Minibinder edits against a methyltransferase type 11 domain-containing protein

Target, methyltransferase type 11 domain-containing protein: MDNQEPTYIEDYHDFLDETEQSKLGLMSNGTWDLDPRRLGIMLSRYKFVSKMLSGHKKTVEIGCGDAFGSRVVRQEVKELTVADIEPRFIEDIIKRNSVKWPLIPVVHDILEKPFESTFDSAYSLDVLEHIPAKFEDTFINNIKLSLNNDGVVILGMPSLESQQYASPASKAGHINCKSGHEFKALCDKHFKHVFLFSMNDEVVHTGFYPMAHYLLALCVK

Starting binder: MSTETLNKIGAIVAEIHNLVYAESDVERIYALQKELLELAKDDPSMLEFVEEFNSNVDKEIAKQ

Computed backbone of the complex, before any changes:
Amino acid sequence: MDNQEPTYIEDYHDFLDETEQSKLGLMSNGTWDLDPRRLGIMLSRYKFVSKMLSGHKKTVEIGCGDAFGSRVVRQEVKELTVADIEPRFIEDIIKRNSVKWPLIPVVHDILEKPFESTFDSAYSLDVLEHIPAKFEDTFINNIKLSLNNDGVVILGMPSLESQQYASPASKAGHINCKSGHEFKALCDKHFKHVFLFSMNDEVVHTGFYPMAHYLLALCVK
Amino acid sequence: MSTETLNKIGAIVAEIHNLVYAESDVERIYALQKELLELAKDDPSMLEFVEEFNSNVDKEIAKQ
């Protein structure tokens, strides 16, 4: 930029010199080391969210973990709050926050209460399957209460059918996975319109849900 | 550190990043940096971060 139309080689070296190396985050560093293709799959879920919510002013992520993928959504929304119950994740995010794509990290337990301010949209990926079934309505309702009128929610979880292929560690934590039918029915209790999508690896589709690995519900308040 | 204090620090860091990126309101940035130091003063780990963060912000402003 400063040298007005430099050659590709000069631009490349300037990029390398100006870019600080990033850390992925408290969980994503481990995922990168142990099973790197899972990061690609995780990022594809964030890409879906980013495109569905593009142009929204205020968005919140419920259960952000280390928020590594959340920057993908932040590129498409004006303001992104990322919430988790674990303060160590929030501290880590603060210390890795981006000048160009800043996140607003907060410690917040959505099961305890809704947010005091409201958002145009919310999303929660890989959280609901860890919530005991008796609390799932509270989880969803408190997200709904955090939305403006006509607000949008995206909820994502592994399908019940895919659990036979899940790792032992994942199976131990997946106490509330649902079939596509059950997931849609649950969301229909709380929202005016529910559009169910699924994913196999990085591919979003609306095909035969019993074969889906991952479910995404786009819900309108 | 309390959840309330941690959440305030997070919001201020994000606001400073927005102001630095926009190359605007340096006086606001300096006021927020001072608030960060006050919020972090009793947490040695966070204070260390805030001091380094403020130094890096000052360097970035100087480049503008």

All structures and binding effects here are predictions from computer-modelled interfaces, not measurements.

The first design, A14G/S45D/F49Q, ranks far worse than the starting binder, which remains the parent sequence. In the parent, binder Ala14 rests on target Ile104, Ser45 hydrogen-bonds to target Lys95, and Phe49 lies against target Ile94 and Lys95. The variant cannot be placed reliably. Lost nonpolar surface and a helix loosened by glycine are plausible causes, but the edits cannot be separated.

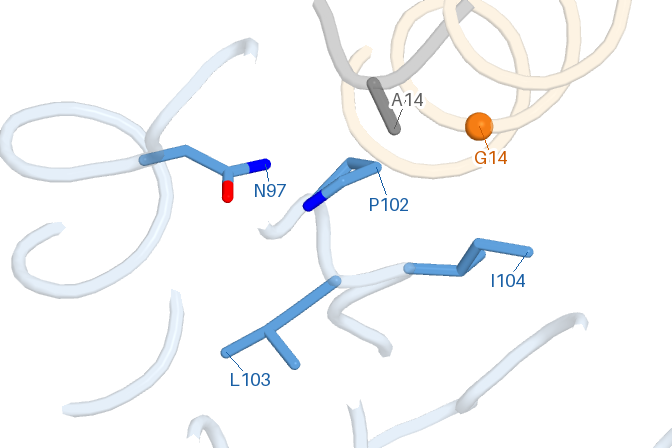
A14G near target Asn97, Pro102, Leu103 and Ile104, with the old side chain gray, the new one orange and target residues blue. Only one of the repeated predictions is pictured each time, with dashes for its possible hydrogen bonds; the description keeps to bonds found in a majority of the models.

N7F/A14T is predicted to weaken binding greatly. Binder Asn7 normally sits against target Val106 and Val107 and hydrogen-bonds to the Val107 backbone. A phenylalanine side chain cannot make that bond, and branched threonine suits a helix less well than alanine. No dependable binding mode emerges to test either idea.

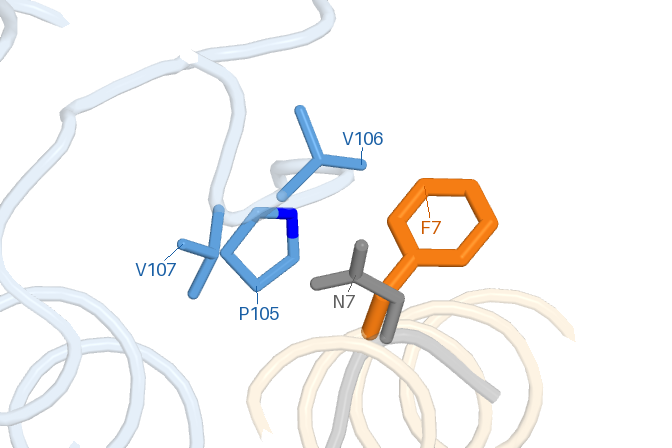
N7F laid onto the parent's pose, beside target Pro105, Val106 and Val107.

Y21W/S45D underperforms badly in silico. Binder Tyr21 covers target Val99 and Lys100 in the parent, and the variant's placement is uncertain. Tryptophan may fit that site poorly, while aspartate at binder position 45 could be repelled by target Glu91 despite the nearby positive Lys95.

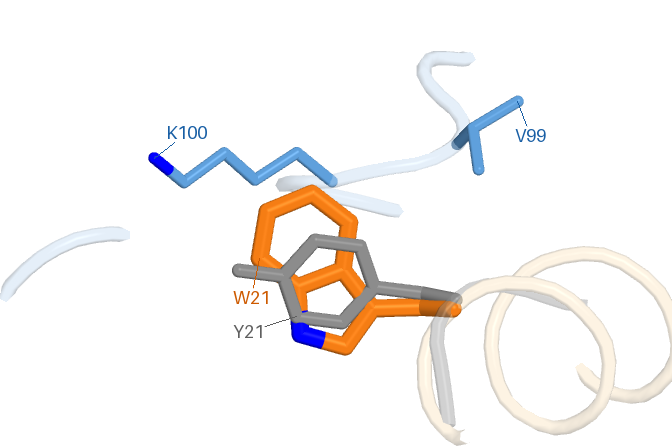
Y21W laid onto the parent's pose, with target Val99 and Lys100.

A14L alone ranks far worse. Binder Leu14 still meets target Ile104 and also reaches Pro102, but along the same helix Ile9 loses target Ile94, and His17 loses its packing against target Asn97 and Ser98. The larger side chain probably acts as a wedge, keeping helix 1 from lying flat.

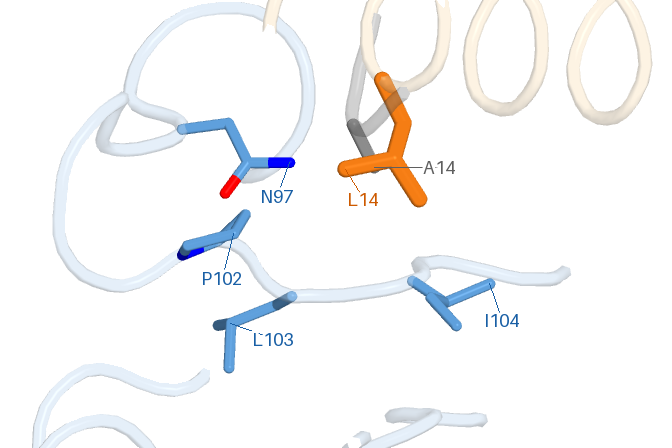
A14L among target Asn97, Pro102, Leu103 and Ile104.

With N7L/N18L, predicted binding weakens. The binder adopts a different pose, with Leu7 against target His193, Phe195 and Val220. Binder Asn18 only grazes target Arg74 and Pro102 in the parent, and Leu18 finds no lasting partner. Losing the hydrogen bond to target Val107 may remove an anchor that positions the helix.

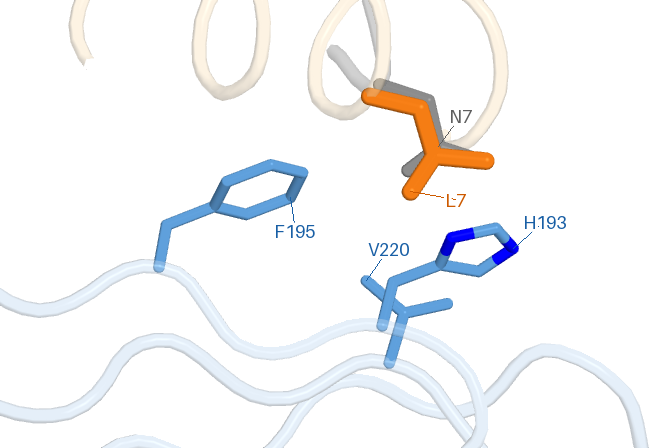
N7L with the old binder laid onto the new pose, near target His193, Phe195 and Val220.

The design carrying N7Q/N18E/S45G ranks far below the parent sequence. It has no trustworthy pose, so its contacts are unknown. Glutamine keeps the amide of binder Asn7 but may be too long to meet the target Val107 backbone, and binder Gly45 lacks the hydroxyl that serine offers target Lys95.

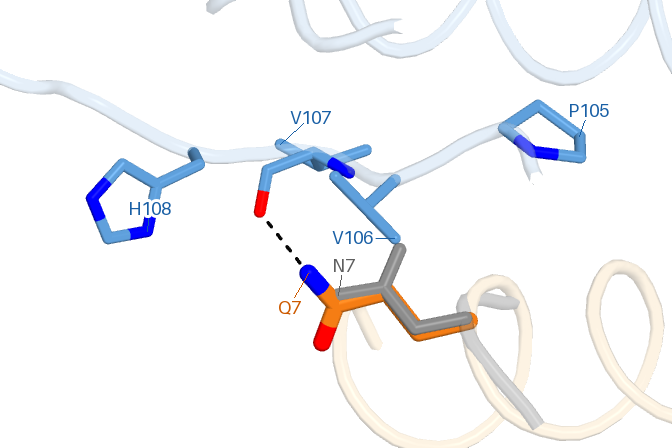
N7Q beside target Pro105, Val106, Val107 and His108.

Y21P/S45E is predicted to weaken binding. Binder Pro21 gives up the tyrosine's contacts with target Val99 and Lys100, and proline also tends to disrupt helices. Binder Glu45 trades the hydrogen bond to target Lys95 for a negative charge near target Glu91. Either change could account for the decline.

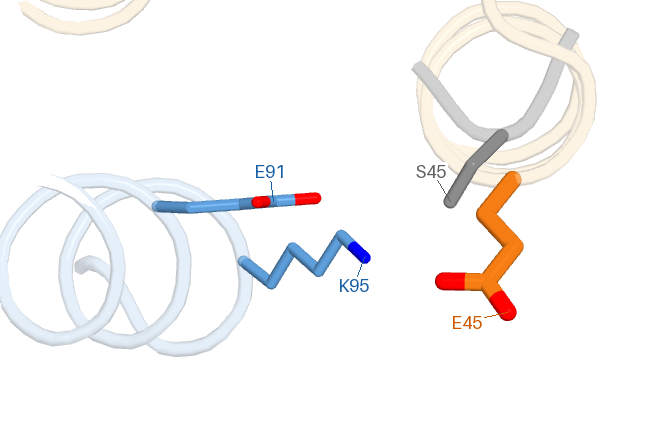
S45E with target Glu91 and Lys95.

G10R/N18Q underperforms by a wide margin in silico. Binder Gly10 lightly brushes target Ile94 and Pro105, so it faces the target, and arginine may have no room there. The variant's position is unresolved, and a contribution from binder Gln18 cannot be excluded.

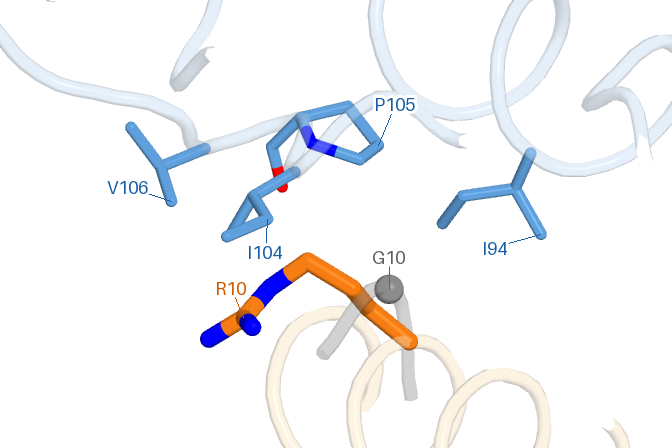
G10R near target Ile94, Ile104, Pro105 and Val106.

A14L/F49W ranks worse than the parent sequence. Binder Leu14 only skims target Asn97, Pro102, Leu103 and Ile104, and on helix 3 Trp49 keeps target Lys95 but lets go of Ile94. As with A14L alone, binder Ile9 loses target Ile94 and His17 loses its packing against target Asn97 and Ser98, which again suggests crowding at position 14.

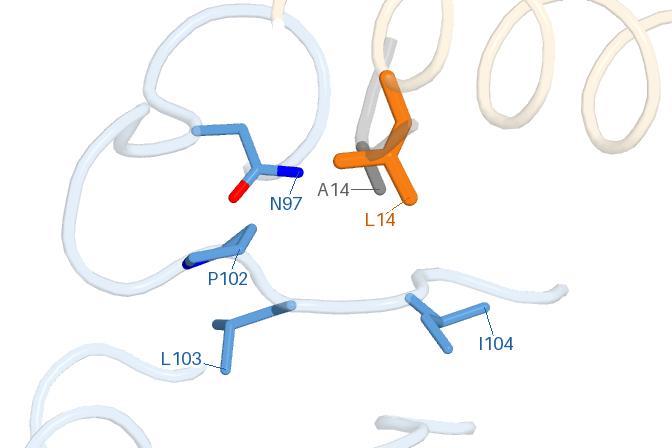
A14L beside target Asn97, Pro102, Leu103 and Ile104.

For T3I/A14M/Y21Q, the prediction is much weaker binding. Binder Ile3 keeps the contact with target Val107, and Met14 spans target Pro102 and Ile104, but Gln21 has no stable partner. Elsewhere, binder Val13 parts from target Ile94, His17 no longer rests against target Asn97 and Ser98, and binder Asp43 approaches the like-charged target Glu91. Extra bulk at position 14 may be shifting the helix, with the missing tyrosine ring adding to the cost.

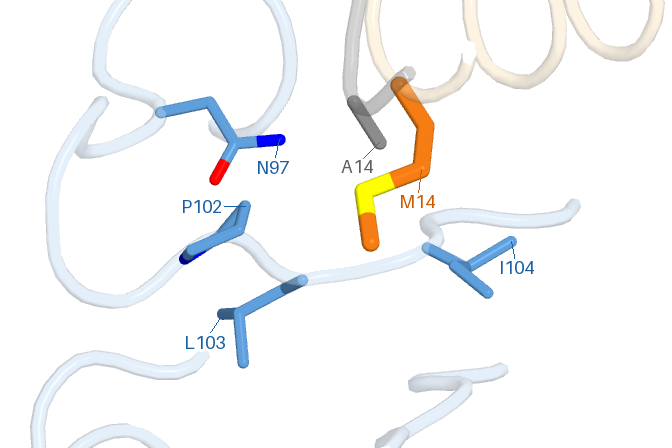
A14M among target Asn97, Pro102, Leu103 and Ile104.

L6E/G10N ranks much worse. In the parent, binder Leu6 nestles among target Pro87, Ile90, Glu91 and Ile94. Glutamate would bring a charge into this largely nonpolar patch, next to another acid, while binder Asn10 adds bulk where glycine has none. Without a reliable model of the complex, both explanations are tentative.

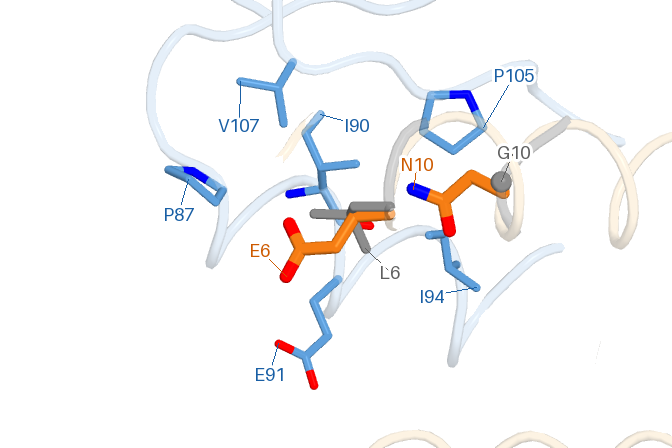
L6E/G10N laid onto the parent's pose, with target Pro87, Ile90, Glu91, Ile94, Pro105 and Val107.

L6I/N7D/M46E greatly underperforms in silico, and where it sits is unclear. Isoleucine changes the shape that binder Leu6 presents to its patch, and aspartate lacks the amide donor that Asn7 can offer the target Val107 backbone. Binder Met46 lies against target Glu91 and Lys95, so glutamate there risks repulsion from Glu91. Any of these could contribute.

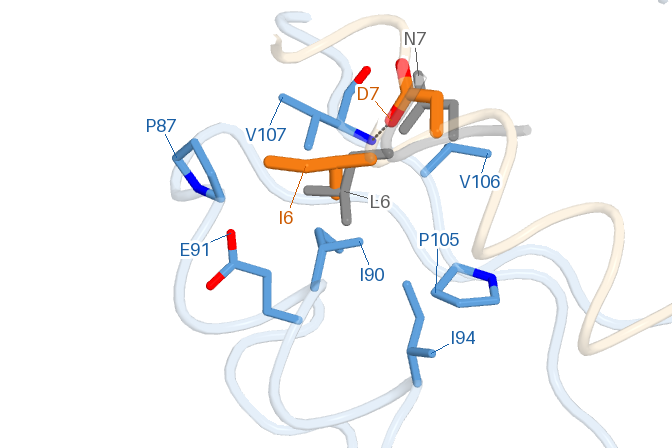
L6I/N7D near target Pro87, Ile90, Glu91, Ile94, Pro105, Val106 and Val107.

T3N is predicted to strengthen binding, and this design becomes the parent sequence. Binder Asn3, near the start of helix 1, rests on target Val107 just as threonine does, so the contacts do not explain the gain.

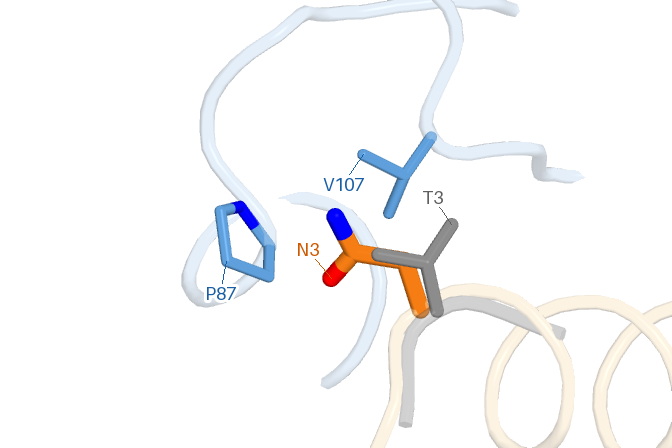
T3N with target Pro87 and Val107.

E60M ranks about level with the new parent and is not kept. Binder Glu60, on helix 3, has no lasting target contact, whereas Met60 settles against target Val99. Binder His17 also gains a hydrogen bond to the target Ser98 backbone, yet these additions bring no clear benefit.

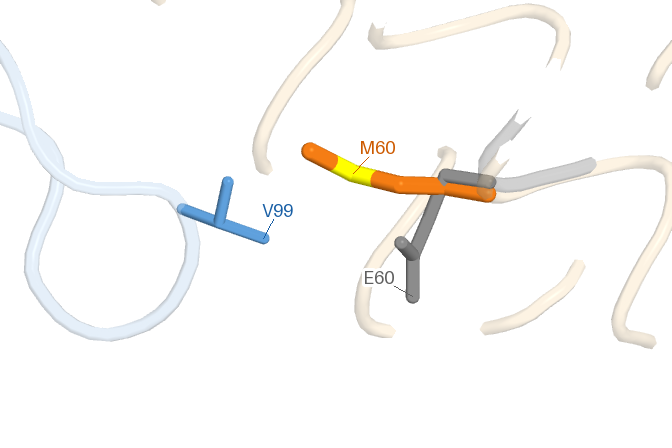
E60M beside target Val99.

H17Y/N18T/V26T outperforms the parent sequence in silico, and all three edits are carried forward. Binder Tyr17 keeps the histidine's packing against target Asn97, Ser98 and Val99, though not Pro102, and binder Val20 now meets Val99 too. Binder Thr18 only brushes target Pro102, and position 26, on helix 2, has no regular target partner before or after. Better coverage of target Val99 may be the reason, but no single edit can be credited.

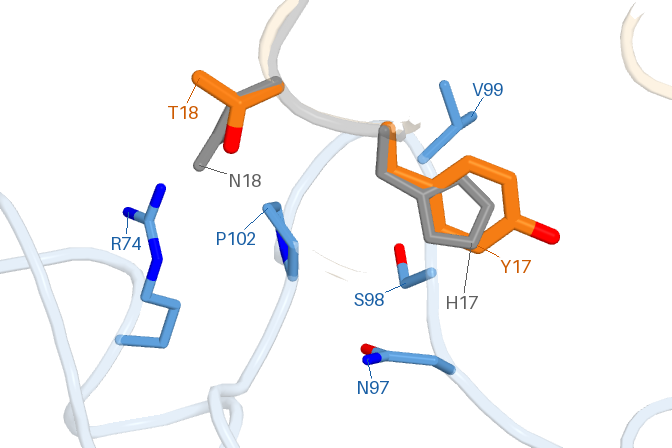
H17Y/N18T near target Arg74, Asn97, Ser98, Val99 and Pro102.

K8R/E60M ranks better, and both edits are kept. Binder Arg8, like the lysine it replaces, makes no sustained contact with the target, and Met60 only grazes target Val99. These contacts leave the gain unexplained. Since E60M alone makes little difference in the earlier parent, the benefit could come from Arg8, from the pair, or from the changed background.

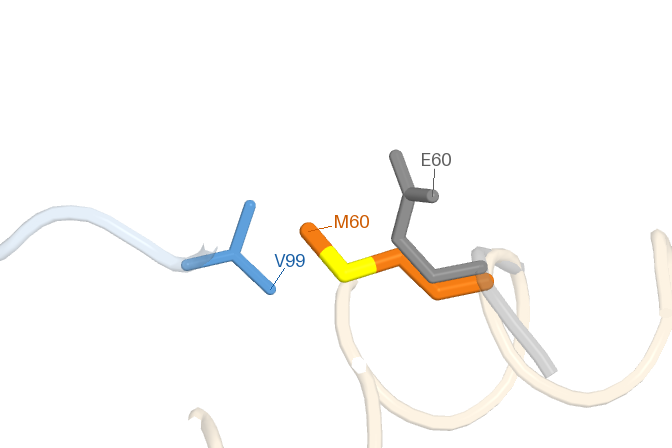
E60M with target Val99.

The best design overall carries T3N/K8R/H17Y/N18T/V26T/E60M. It ranks far better than the starting binder, and its interface is modelled with confidence.

Final binder: MSNETLNRIGAIVAEIYTLVYAESDTERIYALQKELLELAKDDPSMLEFVEEFNSNVDKMIAKQ

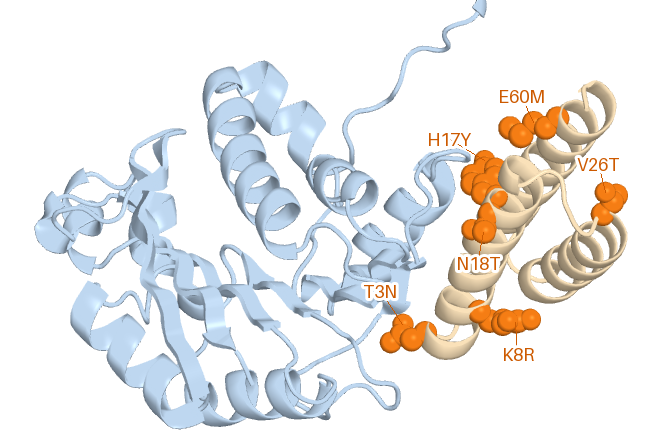
The whole final complex, with the target pale blue, the binder pale orange and side chains that differ from the start as orange spheres.

The predictions favor a binder whose first helix lies close along the target surface from Pro87 to Val107. Nonpolar binder Leu6, Ile9 and Val13 gather around target Ile94, while the short amide of binder Asn7 hydrogen-bonds to the target Val107 backbone. Asparagine is preferred over threonine at binder position 3. Positions 10 and 14 appear to need small residues, glycine and alanine respectively. Farther along, aromatic binder Tyr17 and Tyr21 join Val20 over target Val99. From helix 3, binder Phe49 covers target Ile94 and Lys95, Met46 meets target Glu91, and the neutral hydroxyl of Ser45 pairs with target Lys95.

The predictions disfavor bulk at binder position 14 most clearly. On the less direct evidence of combined edits, they also argue against enlarging binder Gly10, replacing Leu6, Asn7, Tyr21 or Phe49, and placing acidic side chains at binder positions 6, 45 or 46, near target Glu91.